# Shaping a nanobody to an Smr domain

A tyrosine projects from a helix of the target, an Smr domain-containing protein from Dielma fastidiosa, next to a strand at the start of the chain. The binder is a nanobody whose three binding loops, CDR1 to CDR3, reach across both helix and strand. All structures and outcomes here come from computational prediction, not measurement.

Target sequence: MRKTIDLHGCLTSQAKAYLLKTLDSCPSSVSELVVIHGSNHGDKLAQLVRKQIKHPRISKIFLTMNPGETILELKAVKTGIKK

Starting nanobody: QVQLQESGGGLVQAGGSLRLSCAASERLDSFSIVGWFRQGPGKEREFAAAINWFFGRTYYADSVKGRFTISRDNDKNTVYLQMNSLKPDDTAVYYCAASLDDILERFRRGEGDNYWGQGTQVTVSS

Predicted structure:
């Protein structure tokens, strides 16, 4: 299953917070997170997504033919429920 | 499986108010956009209102803007639709919907992998 988020219009700090929250709450059934970031703000959002973000759900980072998006392959280990 | 359940529908006189609720079997903060659609007699299902869960930004169809208010309560895992100044034309089955994607245009068209409730009937008498 695939989830898509769009970081356009976000400050880098807002984008980081949104991306991390998305990864924290993302259902275990979601195997790919498509992140639309564009090239706004001097590619800072692209660098955040491709090079700077760290999260245990991320297994691989893929580029596509669209330079304004990045795909994060997600591990299937998070259940979304913690006790 | 995500299950959405609407409540709060019923019969109301024109000019009256109703508040719809939608509860979910999964955390709503795992979705990006949550909202409401409606289907009136002999009409296609149409977008009414949406909220972006993370940012809290709200969006409305022109036909309900100023009369309906969407809101969320993350602690209660619930989304609400406050409907004021109801008109007979608001008579419809109202559906809760949730999307993993934060692309409003996809949500508004009812496209993609939206999760849907069973619907609750709202009837506005003249």

Residues are numbered sequentially along each chain, not by an antibody scheme. Each mutant is built on and compared with the template, the best design so far.

## The target's first strand and nearby loop

What does Leu100Arg do in CDR3, where the binder's leucine rests against the target's Met1, Lys3 and Pro27?

Result: The mutant is predicted to bind far more weakly, and no reliable complex emerges. Arginine probably brings an unwelcome positive charge near target Lys3 while giving up leucine's nonpolar fit.

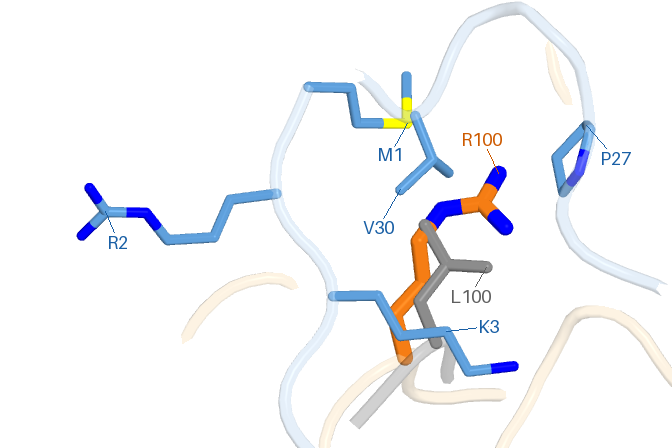
Leu100Arg beside target Met1, Lys3 and Pro27, with the old side chain gray, the new one orange and target residues blue, as in every close-up. Dashes in these pictures mark polar contacts in a single prediction; some don't hold up in repeat predictions, and the text doesn't count them.

How does Ser30Gly fare in CDR1, where the serine touches target Pro27 and hydrogen-bonds through its backbone to Lys3?

Result: Predicted binding is much tighter, and this mutant becomes the template. Gly30 keeps the bond to Lys3 but leaves Pro27, while binder Leu100 now reaches target Val30. Removing the side chain may relieve crowding or let the loop bend more comfortably.

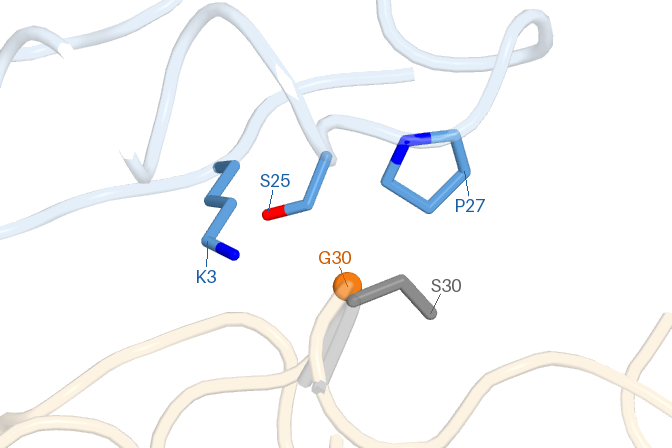
Ser30Gly with target Lys3, Ser25 and Pro27.

## The helix and the strand beside it

What follows from Phe55Leu in CDR2, whose ring lies against target Cys10 and Tyr18?

Result: This mutant is expected to bind more weakly. Leu55 keeps Tyr18 but loses Cys10, although binder Asn52 gains a hydrogen bond to Tyr18. With these neighbors, the smaller side chain may fill the space less well.

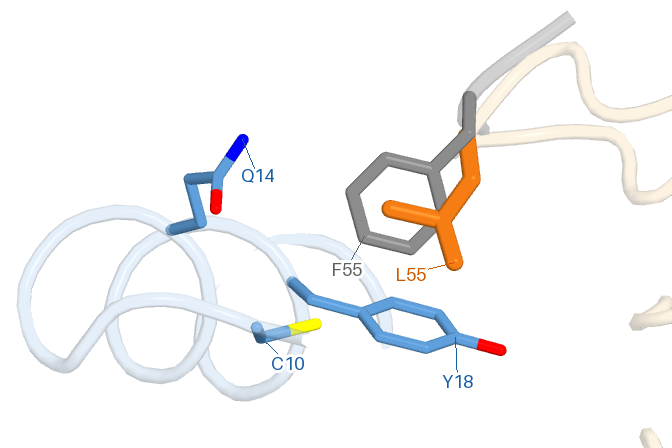
Phe55Leu with target Cys10, Gln14 and Tyr18.

What if Phe54Ile is combined with Ile103Arg? In the template, Phe54 of CDR2 covers target Ala17, Tyr18 and Lys21, and Ile103 of CDR3 touches Asp6.

Result: Predicted binding is about the same, so the template stays. Ile54 exchanges Ala17 for Thr22, and Arg103 lies against target Ile36. Among other shifts, binder Asp29 loses its salt bridge to target Lys21, while binder Asn52 bonds to Tyr18. Gains and losses may cancel.

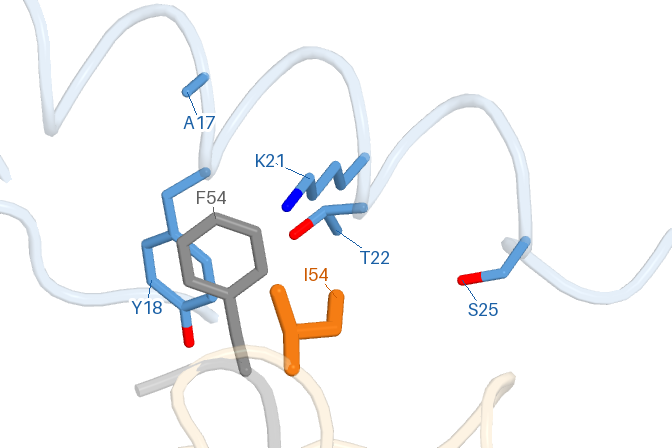
Phe54Ile with target Ala17, Tyr18, Lys21 and Thr22.

How do Leu100Ala and Asp101Glu behave together? The binder's leucine contacts target Lys3, Pro27 and Val30, and its aspartate touches Thr4 and hydrogen-bonds to that residue's backbone.

Result: The pair is predicted to bind much more weakly, with no dependable placement on the target. Alanine could leave a hollow, and glutamate could overshoot Thr4, but their effects cannot be separated.

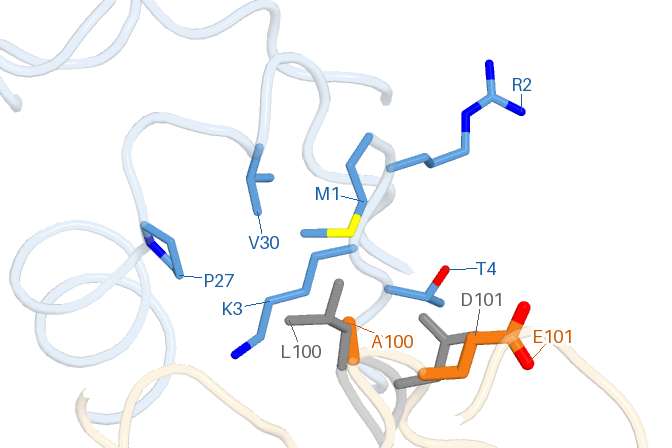
Leu100Ala and Asp101Glu with target Lys3, Thr4, Pro27 and Val30.

What does Phe54Ile do alone, removing the ring that meets target Ala17, Tyr18 and Lys21?

Result: Modelled binding is far weaker. Ile54 again moves toward Thr22, and binder Asp29 trades its salt bridge for contact with target Ser25. Both shifts also occur alongside Ile103Arg, so they do not explain the drop. The comparison suggests that Arg103 compensates when isoleucine is present at 54.

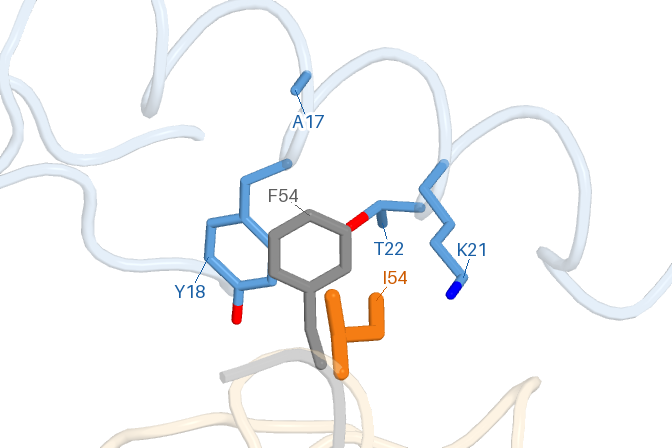
Phe54Ile with target Ala17, Tyr18, Lys21 and Thr22.

What comes of Phe31Tyr, at a CDR1 residue that only grazes target Lys3?

Result: Predicted binding hardly changes, and the replacement is not kept. Tyr31 settles against target Pro27. This position seems peripheral enough to accept an added hydroxyl without profiting from it.

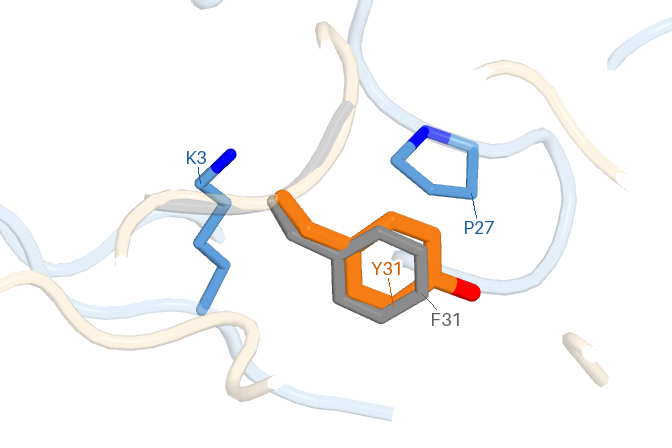
Phe31Tyr with target Lys3 and Pro27.

What happens when Phe55Leu joins Asp101Ser, altering the binder residues that meet target Cys10 and Tyr18, and Thr4, respectively?

Result: Weaker binding is predicted. Leu55 contacts Gln14 and Tyr18, and Ser101 only brushes Thr4. Binder Asn52 bonds to Tyr18, and the Leu100 backbone to that of Thr4. The outcome resembles Phe55Leu alone, so the serine need not be responsible.

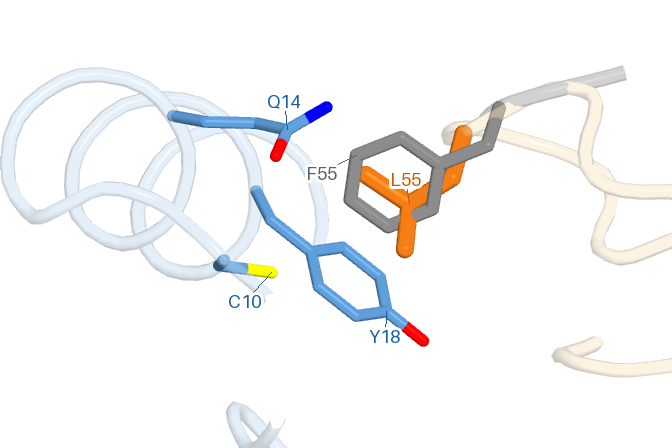
Phe55Leu with target Cys10, Gln14 and Tyr18.

How does Asp101Asn compare, replacing the acid that hydrogen-bonds to the target's Thr4 backbone with an amide?

Result: The mutant is computed to bind more weakly. Asn101 still touches Thr4 but loses the hydrogen bond, while binder Leu100 gains a backbone bond to Thr4. The amide may suit this spot less well, though the contacts do not settle why.

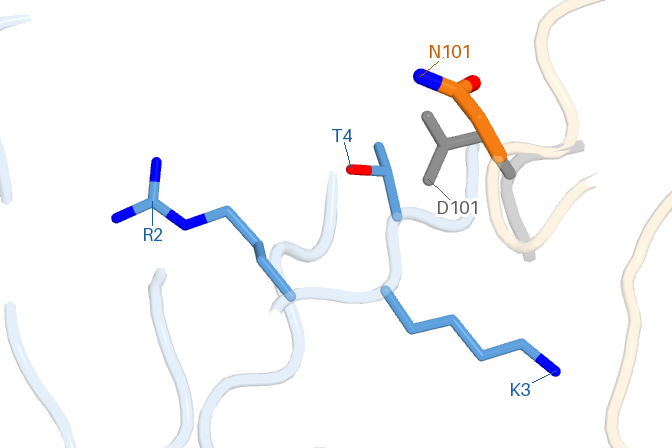
Asp101Asn with target Arg2, Lys3 and Thr4.

What does Phe54Trp do by enlarging the binder's ring over target Ala17, Tyr18 and Lys21?

Result: A large weakening of binding is predicted. Trp54 touches the same residues, so the contacts offer no explanation. Its bulk may be awkward against the helix.

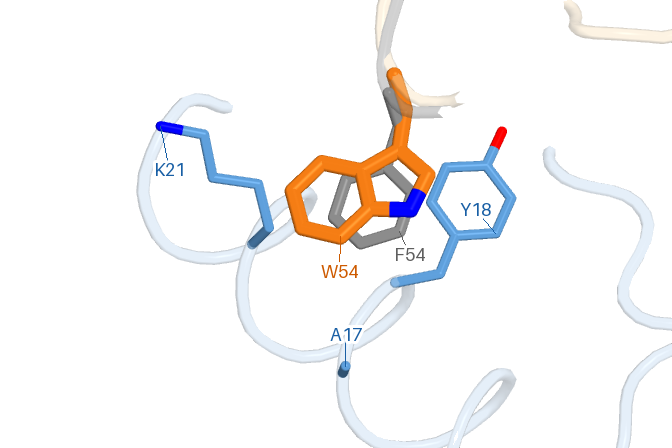
Phe54Trp with target Ala17, Tyr18 and Lys21.

## CDR3 against the strand and loop

What is the effect of Leu100Pro, at the binder position nestled among target Lys3, Pro27 and Val30?

Result: The mutant is expected to bind far more weakly, and its position on the target is uncertain. Proline lacks leucine's reach and constrains the backbone, which could distort CDR3 where it meets the strand.

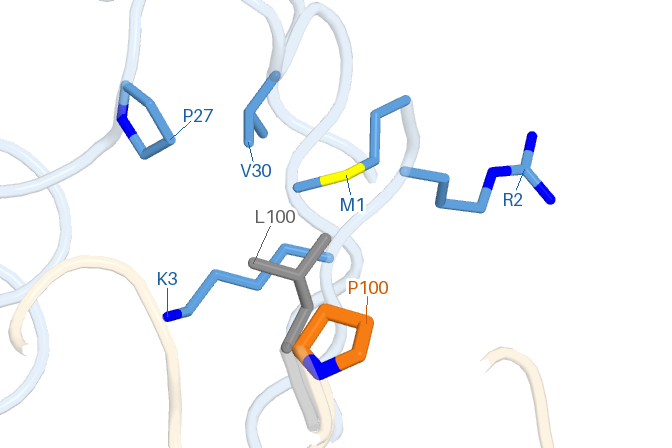
Leu100Pro with target Met1, Lys3, Pro27 and Val30.

And Leu100Tyr, which offers an aromatic ring to the same Lys3, Pro27 and Val30?

Result: Predicted binding is again much weaker, without a trustworthy complex. Taken with arginine and proline, this suggests a space that suits leucine's size and branched, nonpolar shape.

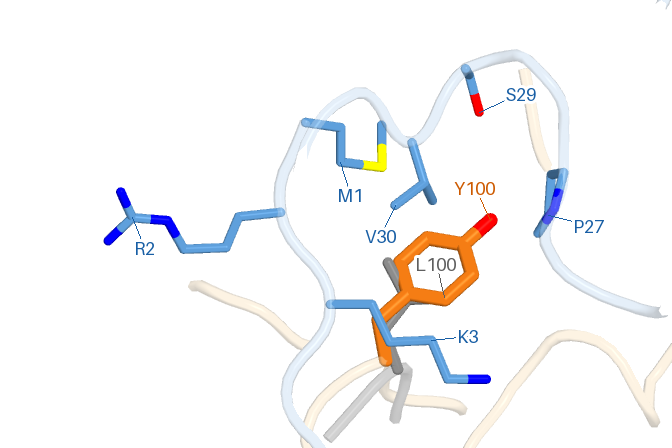
Leu100Tyr with target Met1, Lys3, Pro27 and Val30.

## CDR2 around the target's Tyr18

What if Phe54Ile and Phe55Leu are made together, replacing the ring on target Ala17, Tyr18 and Lys21 and the ring on Cys10 and Tyr18?

Result: The double mutant is predicted to bind more tightly and becomes the template, although each replacement alone is unfavorable. Ile54 meets Tyr18, Lys21 and Thr22, while Leu55 meets Cys10, Gln14 and Tyr18. Binder Asn52 hydrogen-bonds to Tyr18, and binder Arg57 to the target's Gly9 backbone. Asp29 again leaves its salt bridge for Ser25, and Leu100 loses Pro27. Shrinking both neighbors may let CDR2 settle against the helix in a way that shrinking either one cannot.

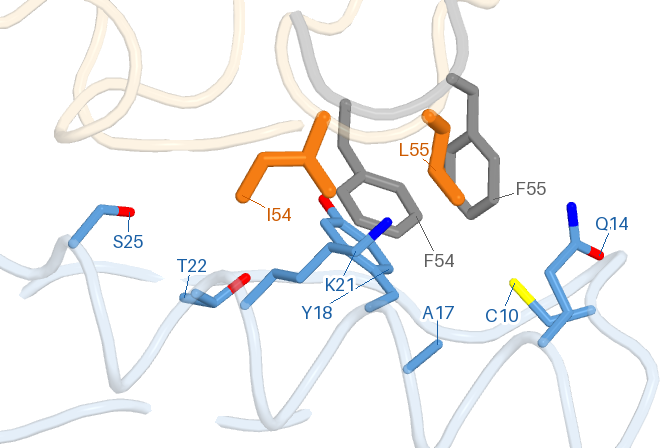
Phe54Ile and Phe55Leu with target Cys10, Gln14, Tyr18, Lys21 and Thr22.

## The strand edge around the target's Thr4

What does Asp101Ser do on this template, where the aspartate still touches target Thr4 and bonds to its backbone?

Result: Binding is predicted to stay much as it is, and the template is retained. Ser101 makes little contact, the binder's Leu100 backbone bonds to Thr4, and binder Ile103 moves from Thr4 to Ile36. The aspartate's charge and hydrogen bond appear dispensable here.

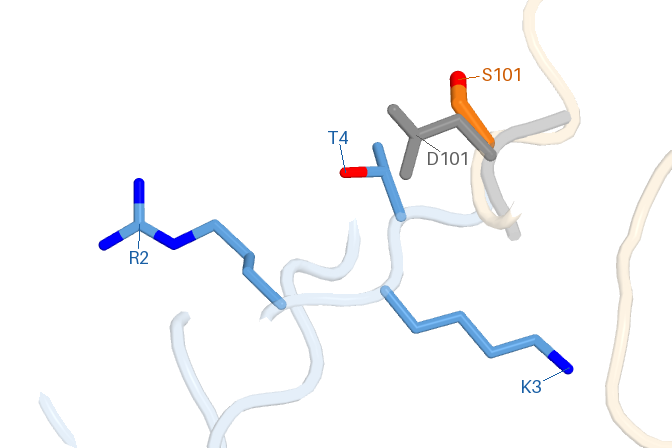
Asp101Ser with target Arg2, Lys3 and Thr4.

How do Gly30Leu and Asp102Pro fare together? The binder's Gly30 backbone bonds to target Lys3. Its Asp102 pairs backbone to backbone with Thr4, touches Ile5, and hydrogen-bonds to Tyr18 and the Asp6 backbone.

Result: Far weaker binding is predicted, and no credible arrangement is found. Leucine may crowd CDR1, while proline lacks both aspartate's carboxylate and its backbone NH. Either replacement could be responsible.

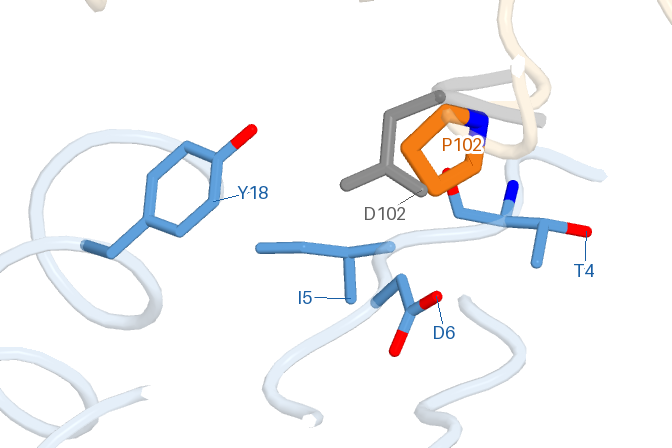
Asp102Pro with target Thr4, Ile5, Asp6 and Tyr18.

What does Asp101His bring, in place of the aspartate that touches target Thr4 and bonds to its backbone?

Result: The mutant is predicted to bind more tightly and becomes the template. His101 lies against Lys3 and Thr4 and hydrogen-bonds to Thr4. Binder Ser32 and the Leu100 backbone also gain bonds to the Thr4 backbone. The Leu100 bond appears with serine and asparagine too, so the advantage more likely comes from a ring that both covers the strand and offers a polar partner.

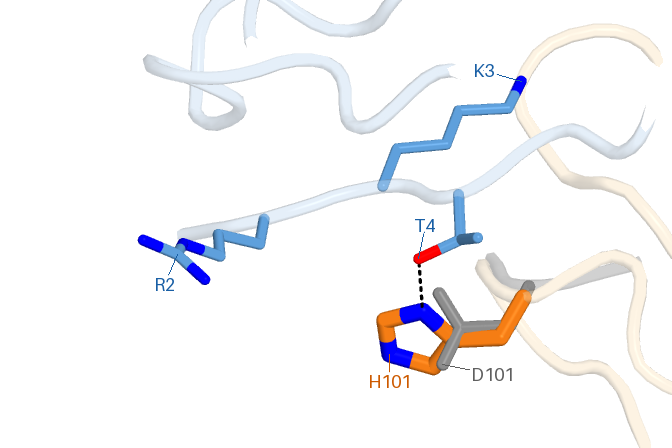
Asp101His with target Arg2, Lys3 and Thr4.

## What this target asks of a binder

The best design carries Ser30Gly, Phe54Ile, Phe55Leu and Asp101His. It is predicted to bind far more tightly than the starting nanobody, with a confidently modelled interface.

Final nanobody: QVQLQESGGGLVQAGGSLRLSCAASERLDGFSIVGWFRQGPGKEREFAAAINWILGRTYYADSVKGRFTISRDNDKNTVYLQMNSLKPDDTAVYYCAASLHDILERFRRGEGDNYWGQGTQVTVSS

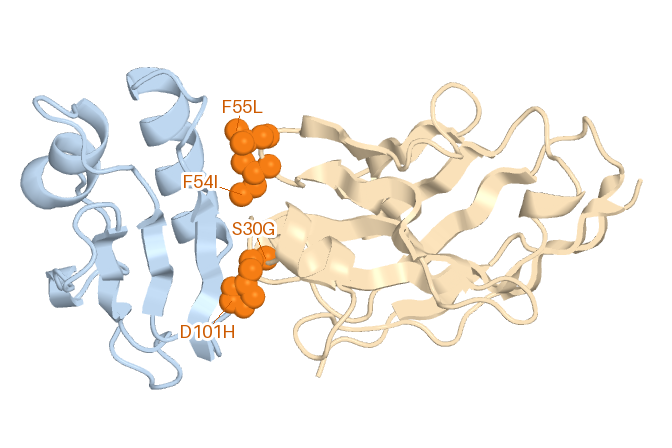
The whole final complex, with the target pale blue, the binder pale orange and side chains that differ from the start as orange spheres.

Along the target's first strand, the predictions favor glycine at binder position 30, leucine at 100 against Met1, Lys3 and Val30, and histidine at 101 over Lys3 and Thr4. Asp102 links the strand to Tyr18 through hydrogen bonds and looks worth keeping, though it is never replaced alone. On the helix, they favor the branched, nonpolar pair Ile54 and Leu55, introduced together, with Asn52 bonding to Tyr18. The salt bridge to target Lys21 appears optional.

The predictions disfavor arginine, proline or tyrosine at binder position 100, asparagine at 101, tryptophan at 54, and making only Phe54Ile or only Phe55Leu.